# Reading a minibinder interface on UreE

The site on the urease accessory protein UreE from Hyphomicrobiales poses a mixed chemical problem. Hydrophobic side chains lie among lysines, arginines and acidic residues, so a binder must cover nonpolar surface while leaving charged groups with either water or a partner.

Target sequence: MSIISSIIGHVADLKNPKKIDMLELTSEERVSPHFAATTQLGRQLRVSFPRGAELQDGDVLCFDDETAVVVKAKDEDLLFLKPGDDRIAWWAACYQLGNFHRPARFREDGILTPDDPLAAQMLHRLGIAIEHVCAPFVGRRFGAAGAHHQHDHETDAHHAARHHDH

Starting minibinder, 64 residues: MFEFISAEEAAEKFGVTPDQIDRENQNGSSIVVIGKYEDGRLVAELLAIRIGDREYQYFVLEYQ

This is the structural model for those sequences.
């Protein structure tokens, strides 16, 4: 089992791989500092990064035996926000996404953010048109020096249990 | 079974152009995966690796 503790490049810059093996990760998995995962071609990896590190779509994790292991953003449940005629409501929604510490991908036709029931409820109350889509999230975490908390991973299981078991 | 191919080969084998791929890649993925099916079975995948705006390098994986 390989232990990955650094990123060695980006897929766009690869030279002469014989194979490209994808590690599909959700946006939440990509901010996790310690996890085990299996690549699409069956390779088992353990990832161990310092807190605050984030794997990006396209990152090359290793390149051995002419096989490159590359991070790919996995299809996941996203909210797609569409602007309407009420520009004030739209600006308020963008502000509140930041207040909710939501990562975002800004497109010309709207905003993508990973699904979150509280954020969806807030957006609905602001009158924002929301579409639920299954797609890869390639976005950024803005303004959140604290977003590097990674949900205090030593307690993530407890948070998840309390949060989801309600 | 894994190899880089030209844009011309990608167009011939998978029927894709950079413009079509960009339209499908509005989410900005570094690799766009396009499957080729025969009789409902996946027989090949084209990995379109984004190297610039509307610019891709193509890598093919063929299944047996």
């Amino acid at each position: 089992m390989s232990i990955i503790s650094s990123i060695i490049g980006h897929v766009a810059d690869l030279k002469n791989p014989k194979k490209i093996d994808m590690l599909e990760l959700t946006s939440e998995e990509r901010v996790s500092p310690h996890f085990a995962a299996t690549t699409q071609l069956g390779r088992q990896l353990r990832v161990s990064f310092p807190r605050g590190a984030e794997l990006q779509d396209g990152d090359v994790l290793c390149f051995d035996d002419e096989t490159a292991v590359v991070v790919k953003a996995k299809d996941e449940d996203l909210l797609f926000l569409k602007p309407g005629d009420d520009r004030i409501a739209w600006w308020a929604a963008c502000y509140q996404l930041g207040n909710f510490h939501r990562p975002a991908r800004f497109r010309e036709d709207g905003i993508l953010t990973p699904d979150d029931p509280l954020a969806a409820q807030m957006l609905h109350r602001l009158g924002i048109a929301i579409e639920h889509v299954c797609a890869p999230f390639v976005g950024r975490r803005f303004g959140a020096a604290g977003a590097h908390h990674q949900h205090d991973h030593e307690t993530d299981a407890h948070h998840a249990a309390r949060h989801h078991d309600h | 079974m894994f190899e880089f191919i030209s844009a011309e080969e990608a167009a011939e084998k998978f029927g894709v152009t950079p413009d079509q791929i960009d339209r499908e890649n509005q989410n900005g993925s570094s690799i766009v995966v396009i499957g080729k099916y025969e009789d409902g079975r996946l027989v090949a995948e084209l990995l379109a690796i984004r190297i610039g705006d509307r610019e891709y390098q193509y890598f093919v994986l063929e299944y047996q």

All structures and outcomes here express a computer model's assessment of the interface, and none comes from an experiment. Each step mutates the template, meaning the best design so far, and is compared with it. Mutations are always in the binder, and target residues are identified as such.

## Step 1

What does N27D+F59L do to the starting design?

Prediction: A large loss in silico, so the template stays. Loop residue N27 hydrogen-bonds to target R107, while F59, on strand 4, lies against target K18, K19 and I20. The mutant cannot be placed reliably, and this pair alone cannot show which mutation is responsible.

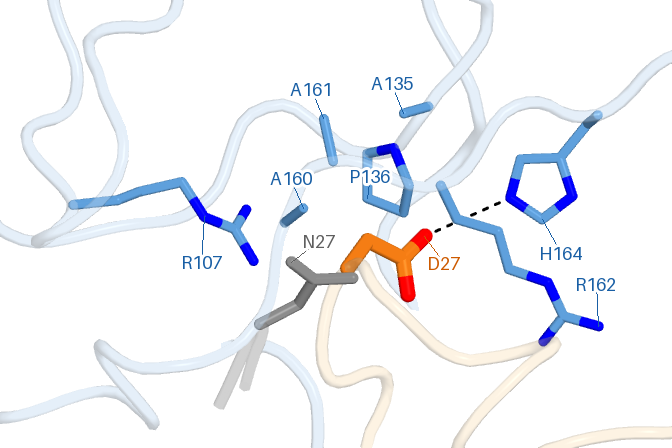
N27D near target R107, A135 and P136, with the old side chain gray, the new one orange and target residues blue. These views use one predicted model apiece and draw its polar contacts as dashes; the discussion ignores those that don't recur across predictions.

## Step 2

How does F59L fare alone?

Prediction: It underperforms badly in silico and is discarded. Again no dependable binding geometry emerges. Leucine is hydrophobic too, so the target's K18–I20 stretch probably needs the broader, flatter surface of the ring.

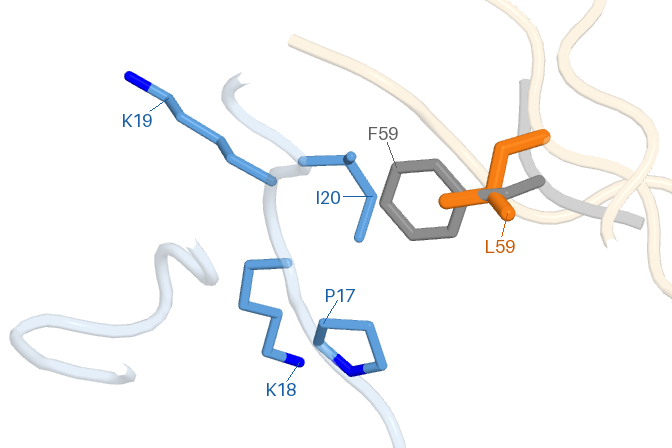
F59L beside target P17, K18, K19 and I20.

## Step 3

What follows from R54N+L61R?

Prediction: The pair is predicted to be neutral and is not kept. Loop position 54 makes no lasting target contact in either form. On strand 4, R61 gains a hydrogen bond to target Q40 where L61 had no steady partner, while binder S30 loses its packing against target D57. An extra hydrogen bond need not bring a net gain.

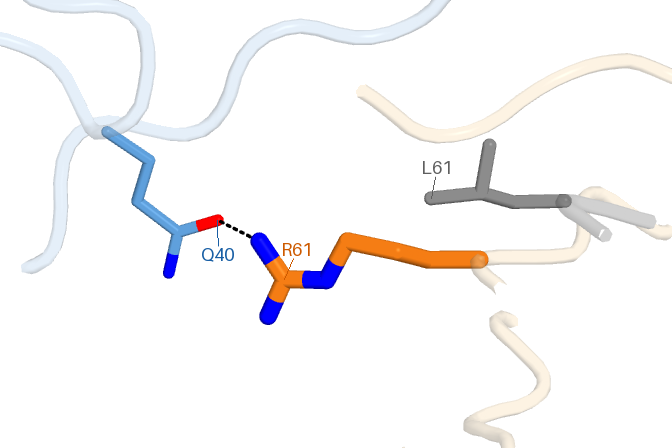
L61R with target Q40.

## Step 4

What is the effect of Q26E?

Prediction: Predicted binding is essentially unchanged, and the template stays. Glutamine and glutamate both merely graze target R107 from this loop, so the added negative charge finds no firm partner.

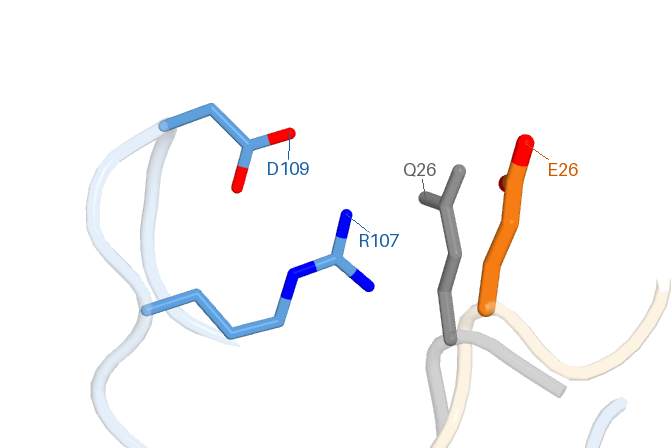
Q26E near target R107 and D109.

## Step 5

How does L47I compare with the template?

Prediction: It is inferior by the score and is dropped. L47, on strand 3, rests against target I20 and M22. Isoleucine holds neither contact, although binder I49 now reaches target I20. Branching nearer the backbone probably fits this patch less well.

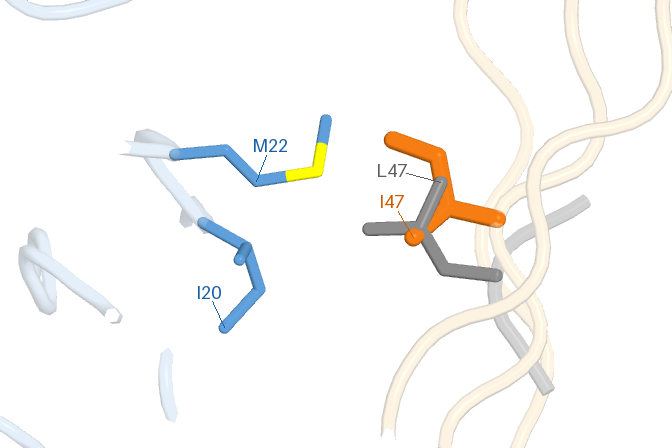
L47I beside target I20 and M22.

## Step 6

What happens with N27Y+R54N?

Prediction: A predicted gain, and the pair enters the template. Position 27 exchanges its hydrogen bond to target R107 for a backbone hydrogen bond to target R105 and packing against target L112, A135 and P136, a nonpolar surface suited to a ring. Elsewhere, binder F2 meets target Q40, the backbone of Q26 bonds to target R107, and S29 bonds to target D57. Position 54 still has no steady contact, though neither mutation is tested alone.

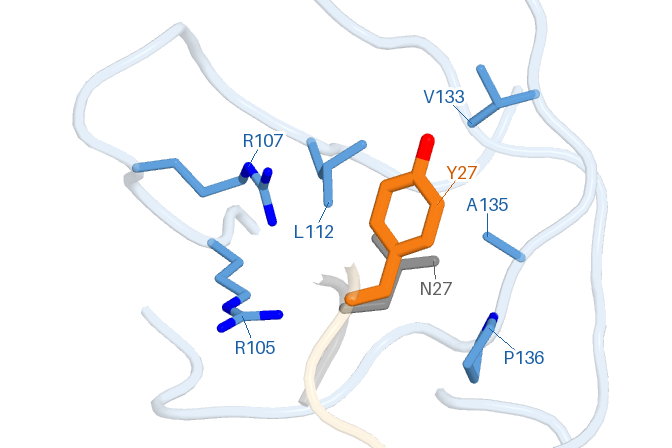
N27Y among target R105, R107, L112, A135 and P136.

## Step 7

Does F4L+R50K make a difference?

Prediction: It outperforms the template in silico and replaces it. On strand 1, L4 keeps the main-chain hydrogen bond and packing that F4 makes with target K18. Position 50, on strand 3, only brushes target A12 either way. These contacts do not explain the gain.

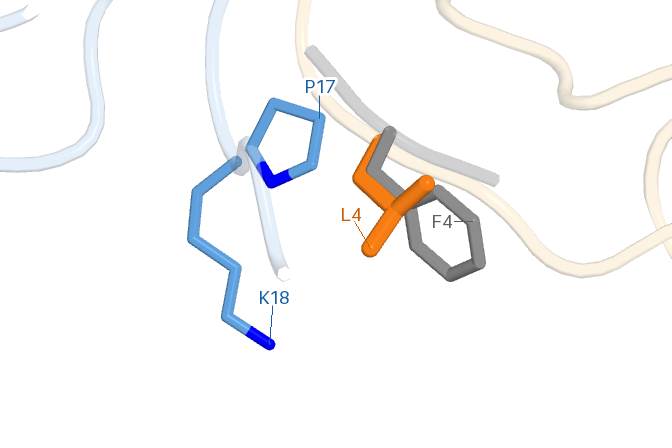
F4L beside target P17 and K18.

## Step 8

What comes of T17D?

Prediction: The design is about level by the score, so the template stands. Neither residue at this loop position engages the target steadily. Contacts shift elsewhere, perhaps offsetting one another: binder S30 gains contacts with target D57, S29 loses its bonds to target D57 and K72, and I49 trades target I20 for target A12.

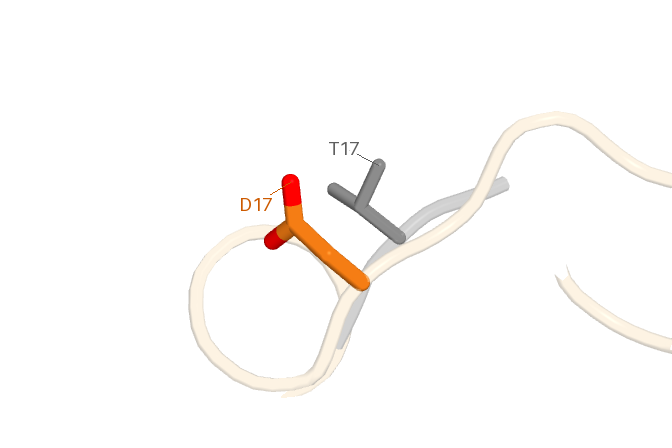
T17D, with no target residue near enough to be drawn.

## Step 9

How does the design respond to I31D?

Prediction: The mutation is predicted to be strongly deleterious and is rejected. Loop residue I31 nestles against target M22, V70 and K72, whereas the mutant has no trustworthy placement. Despite the nearby lysine, stripping water from a carboxylate on this largely nonpolar patch is probably too costly.

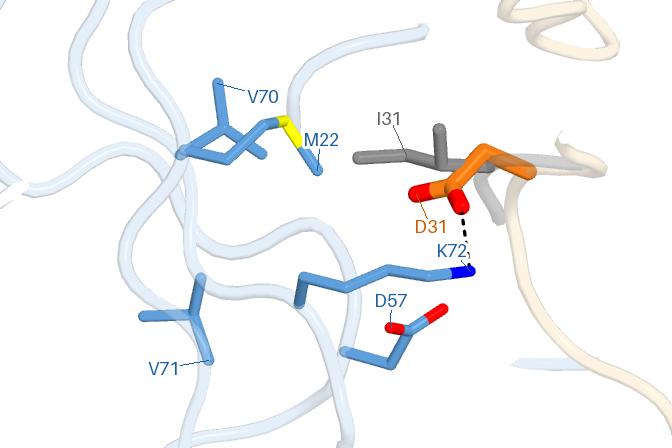
I31D among target M22, D57, V70 and K72.

## Step 10

What results from Y27R+S30H?

Prediction: Predicted binding is sharply reduced, and neither is kept. The tyrosine's packing against target L112, A135 and P136 gives way to glancing arginine contacts. H30 leans on target H10 and keeps a backbone bond to target D57, but loses serine's side-chain hydrogen bonds to both. Binder I31 also leaves target V70. Either loop mutation could account for the loss.

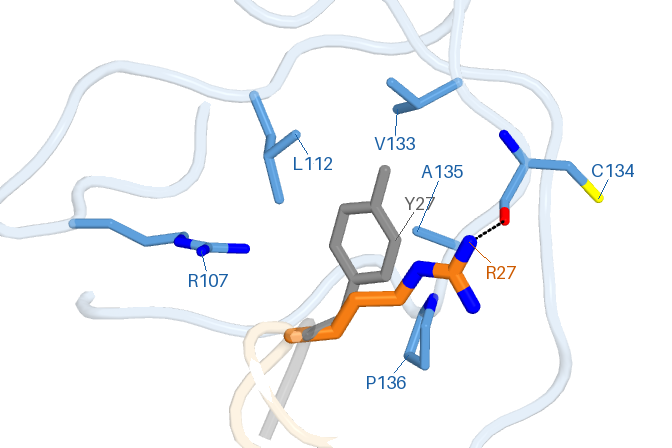
Y27R near target R107, L112, A135 and P136.

## Step 11

What does Q26E do in the present template?

Prediction: It is superior by the score and is carried forward. Where Q26 bonds to target R107 through its backbone, E26 forms a salt bridge. Binder S30 also engages target D57 more fully, while S29 releases target D57 and K72. The same mutation is neutral in step 4, so the intervening changes may have positioned the loop to use the charge.

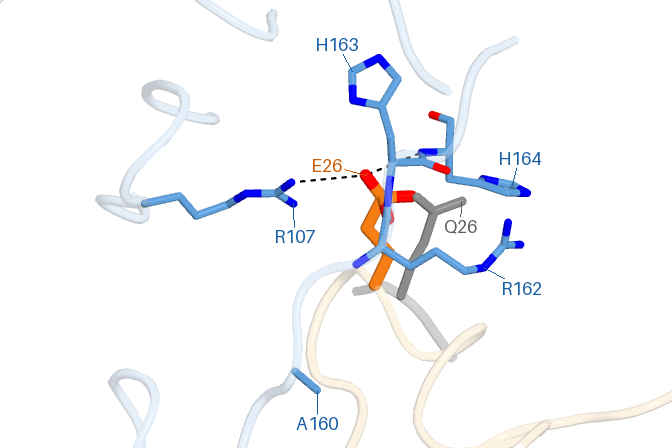
Q26E with target R107, R162 and H164.

## Step 12

How does V33Q+L61E turn out?

Prediction: Predicted binding is improved, and both join the template. On strand 2, Q33 lies against target K72, which valine hardly reaches. Position 61 goes from skimming target L41 to having no stable contact, and binder M1 and I31 lose target T67 and K72, respectively. Glutamine's reach may help, as may negative charge near a lysine-rich site, but the effects are not separated.

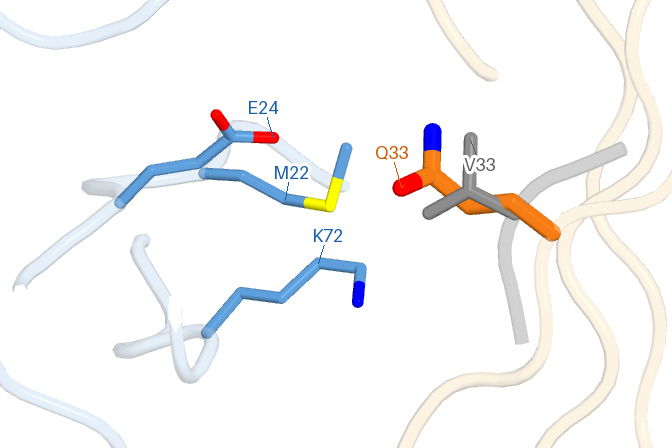
V33Q near target M22, E24 and K72.

## Step 13

What is the outcome of F2I?

Prediction: A large predicted loss, leaving the template as it is. F2 pairs its main chain with that of target I20 and covers target M22. Isoleucine does neither, touching target K19 instead, and binder L4 loses its main-chain bond to target K18. The ring probably holds strand 1 in register with the target strand, and a new contact between binder Q33 and target M22 does not compensate.

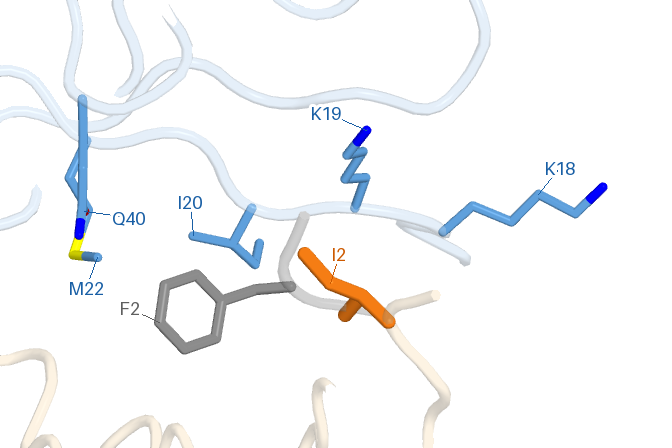
F2I beside target K18, K19, I20 and M22.

## Step 14

Where does M1E+S29D leave the design?

Prediction: It underperforms by a wide margin in silico and is set aside. E1 keeps methionine's contacts with target K19 and L41 and adds a salt bridge to that lysine. D29 forms another with target K72, which serine only grazes. However, binder S30 loses a hydrogen bond to target D57, and I31 shifts from target M22 toward target D57, G58 and K72. This loop rearrangement may outweigh the new charge pairs.

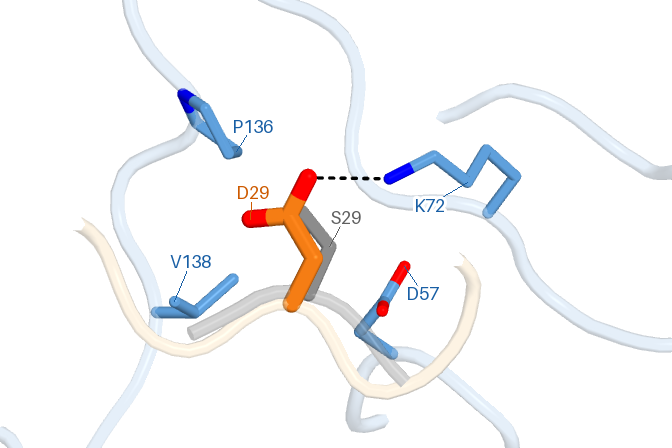
S29D among target D57, K72, P136 and V138.

## Step 15

What effect does S29F+K50V have?

Prediction: The pair is far inferior by the score and is not adopted. F29 turns serine's faint contacts into packing against target D57, A73, P136 and V138, while position 50 still just brushes target A12. Meanwhile, binder E26 and S30 lose hydrogen bonds to target R107 and D57, respectively, and Y27 leaves target P136. The bulky ring may displace its loop, though K50V cannot be excluded.

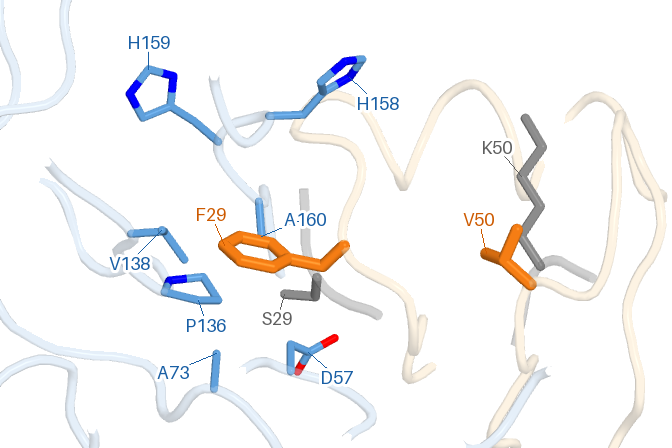
S29F+K50V with target D57, A73, P136 and V138.

## Step 16

How does M1Y+E3D perform?

Prediction: Predicted binding is greatly reduced, and the template is retained. Y1 adds target T67 to the terminal contacts with target K19 and L41. On strand 1, D3 forms a salt bridge with target K19 in place of glutamate's packing. Binder S30 loses its bond to the backbone of target D57, and I49 moves from target A12 to target I20. These distant changes may matter, since the local contacts do not explain the loss.

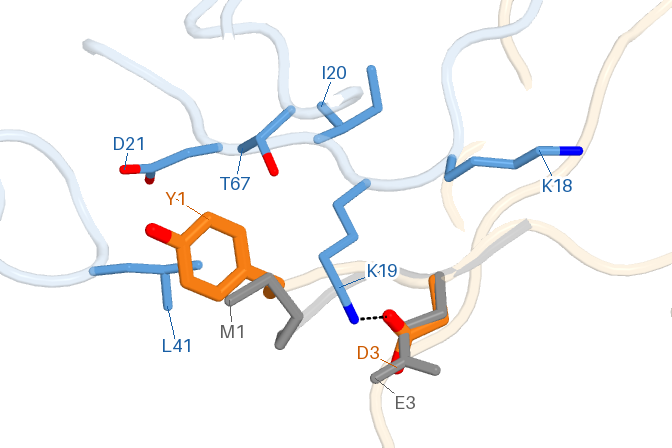
M1Y+E3D near target K19, L41 and T67.

## What this target wants

The best design carries F4L+Q26E+N27Y+V33Q+R50K+R54N+L61E. It far outperforms the start in silico, and its interface is modelled with confidence.

Final sequence: MFELISAEEAAEKFGVTPDQIDRENEYGSSIVQIGKYEDGRLVAELLAIKIGDNEYQYFVEEYQ

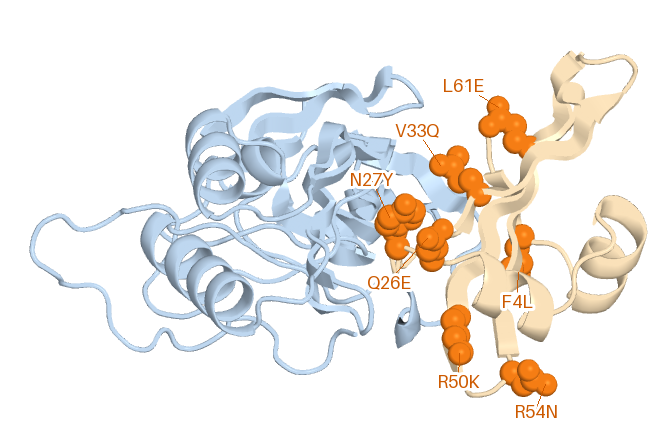
The final complex, with the target pale blue, the binder pale orange and side chains that differ from the start as orange spheres.

The predictions favor a binder strand paired with the target's K18–I20 backbone through positions 2 and 4. They prefer phenylalanine at position 2, over target M22, and at 59, along target P17–I20. Aliphatic side chains cover neighboring surface: L47 on target I20 and M22, I31 on target M22 and V70, and I49 and I51 around target A12.

In the binder loop, the favored combination is an acid at 26 near target R107, tyrosine at 27 against target L112, A135 and P136, and a small hydrogen-bonding serine at 30 between target H10 and D57. The E26 salt bridge is uncertain, as the final model shows only a backbone hydrogen bond there. Nearby, Q33 lies against target K72.

The predictions disfavor aliphatic replacements for the rings at 2 and 59, isoleucine at 47 and aspartate at 31. The paired mutations also suggest caution with bulk or charge at 29 and 30, and with any new salt bridge that comes at the expense of the bonds between binder S30 and target D57.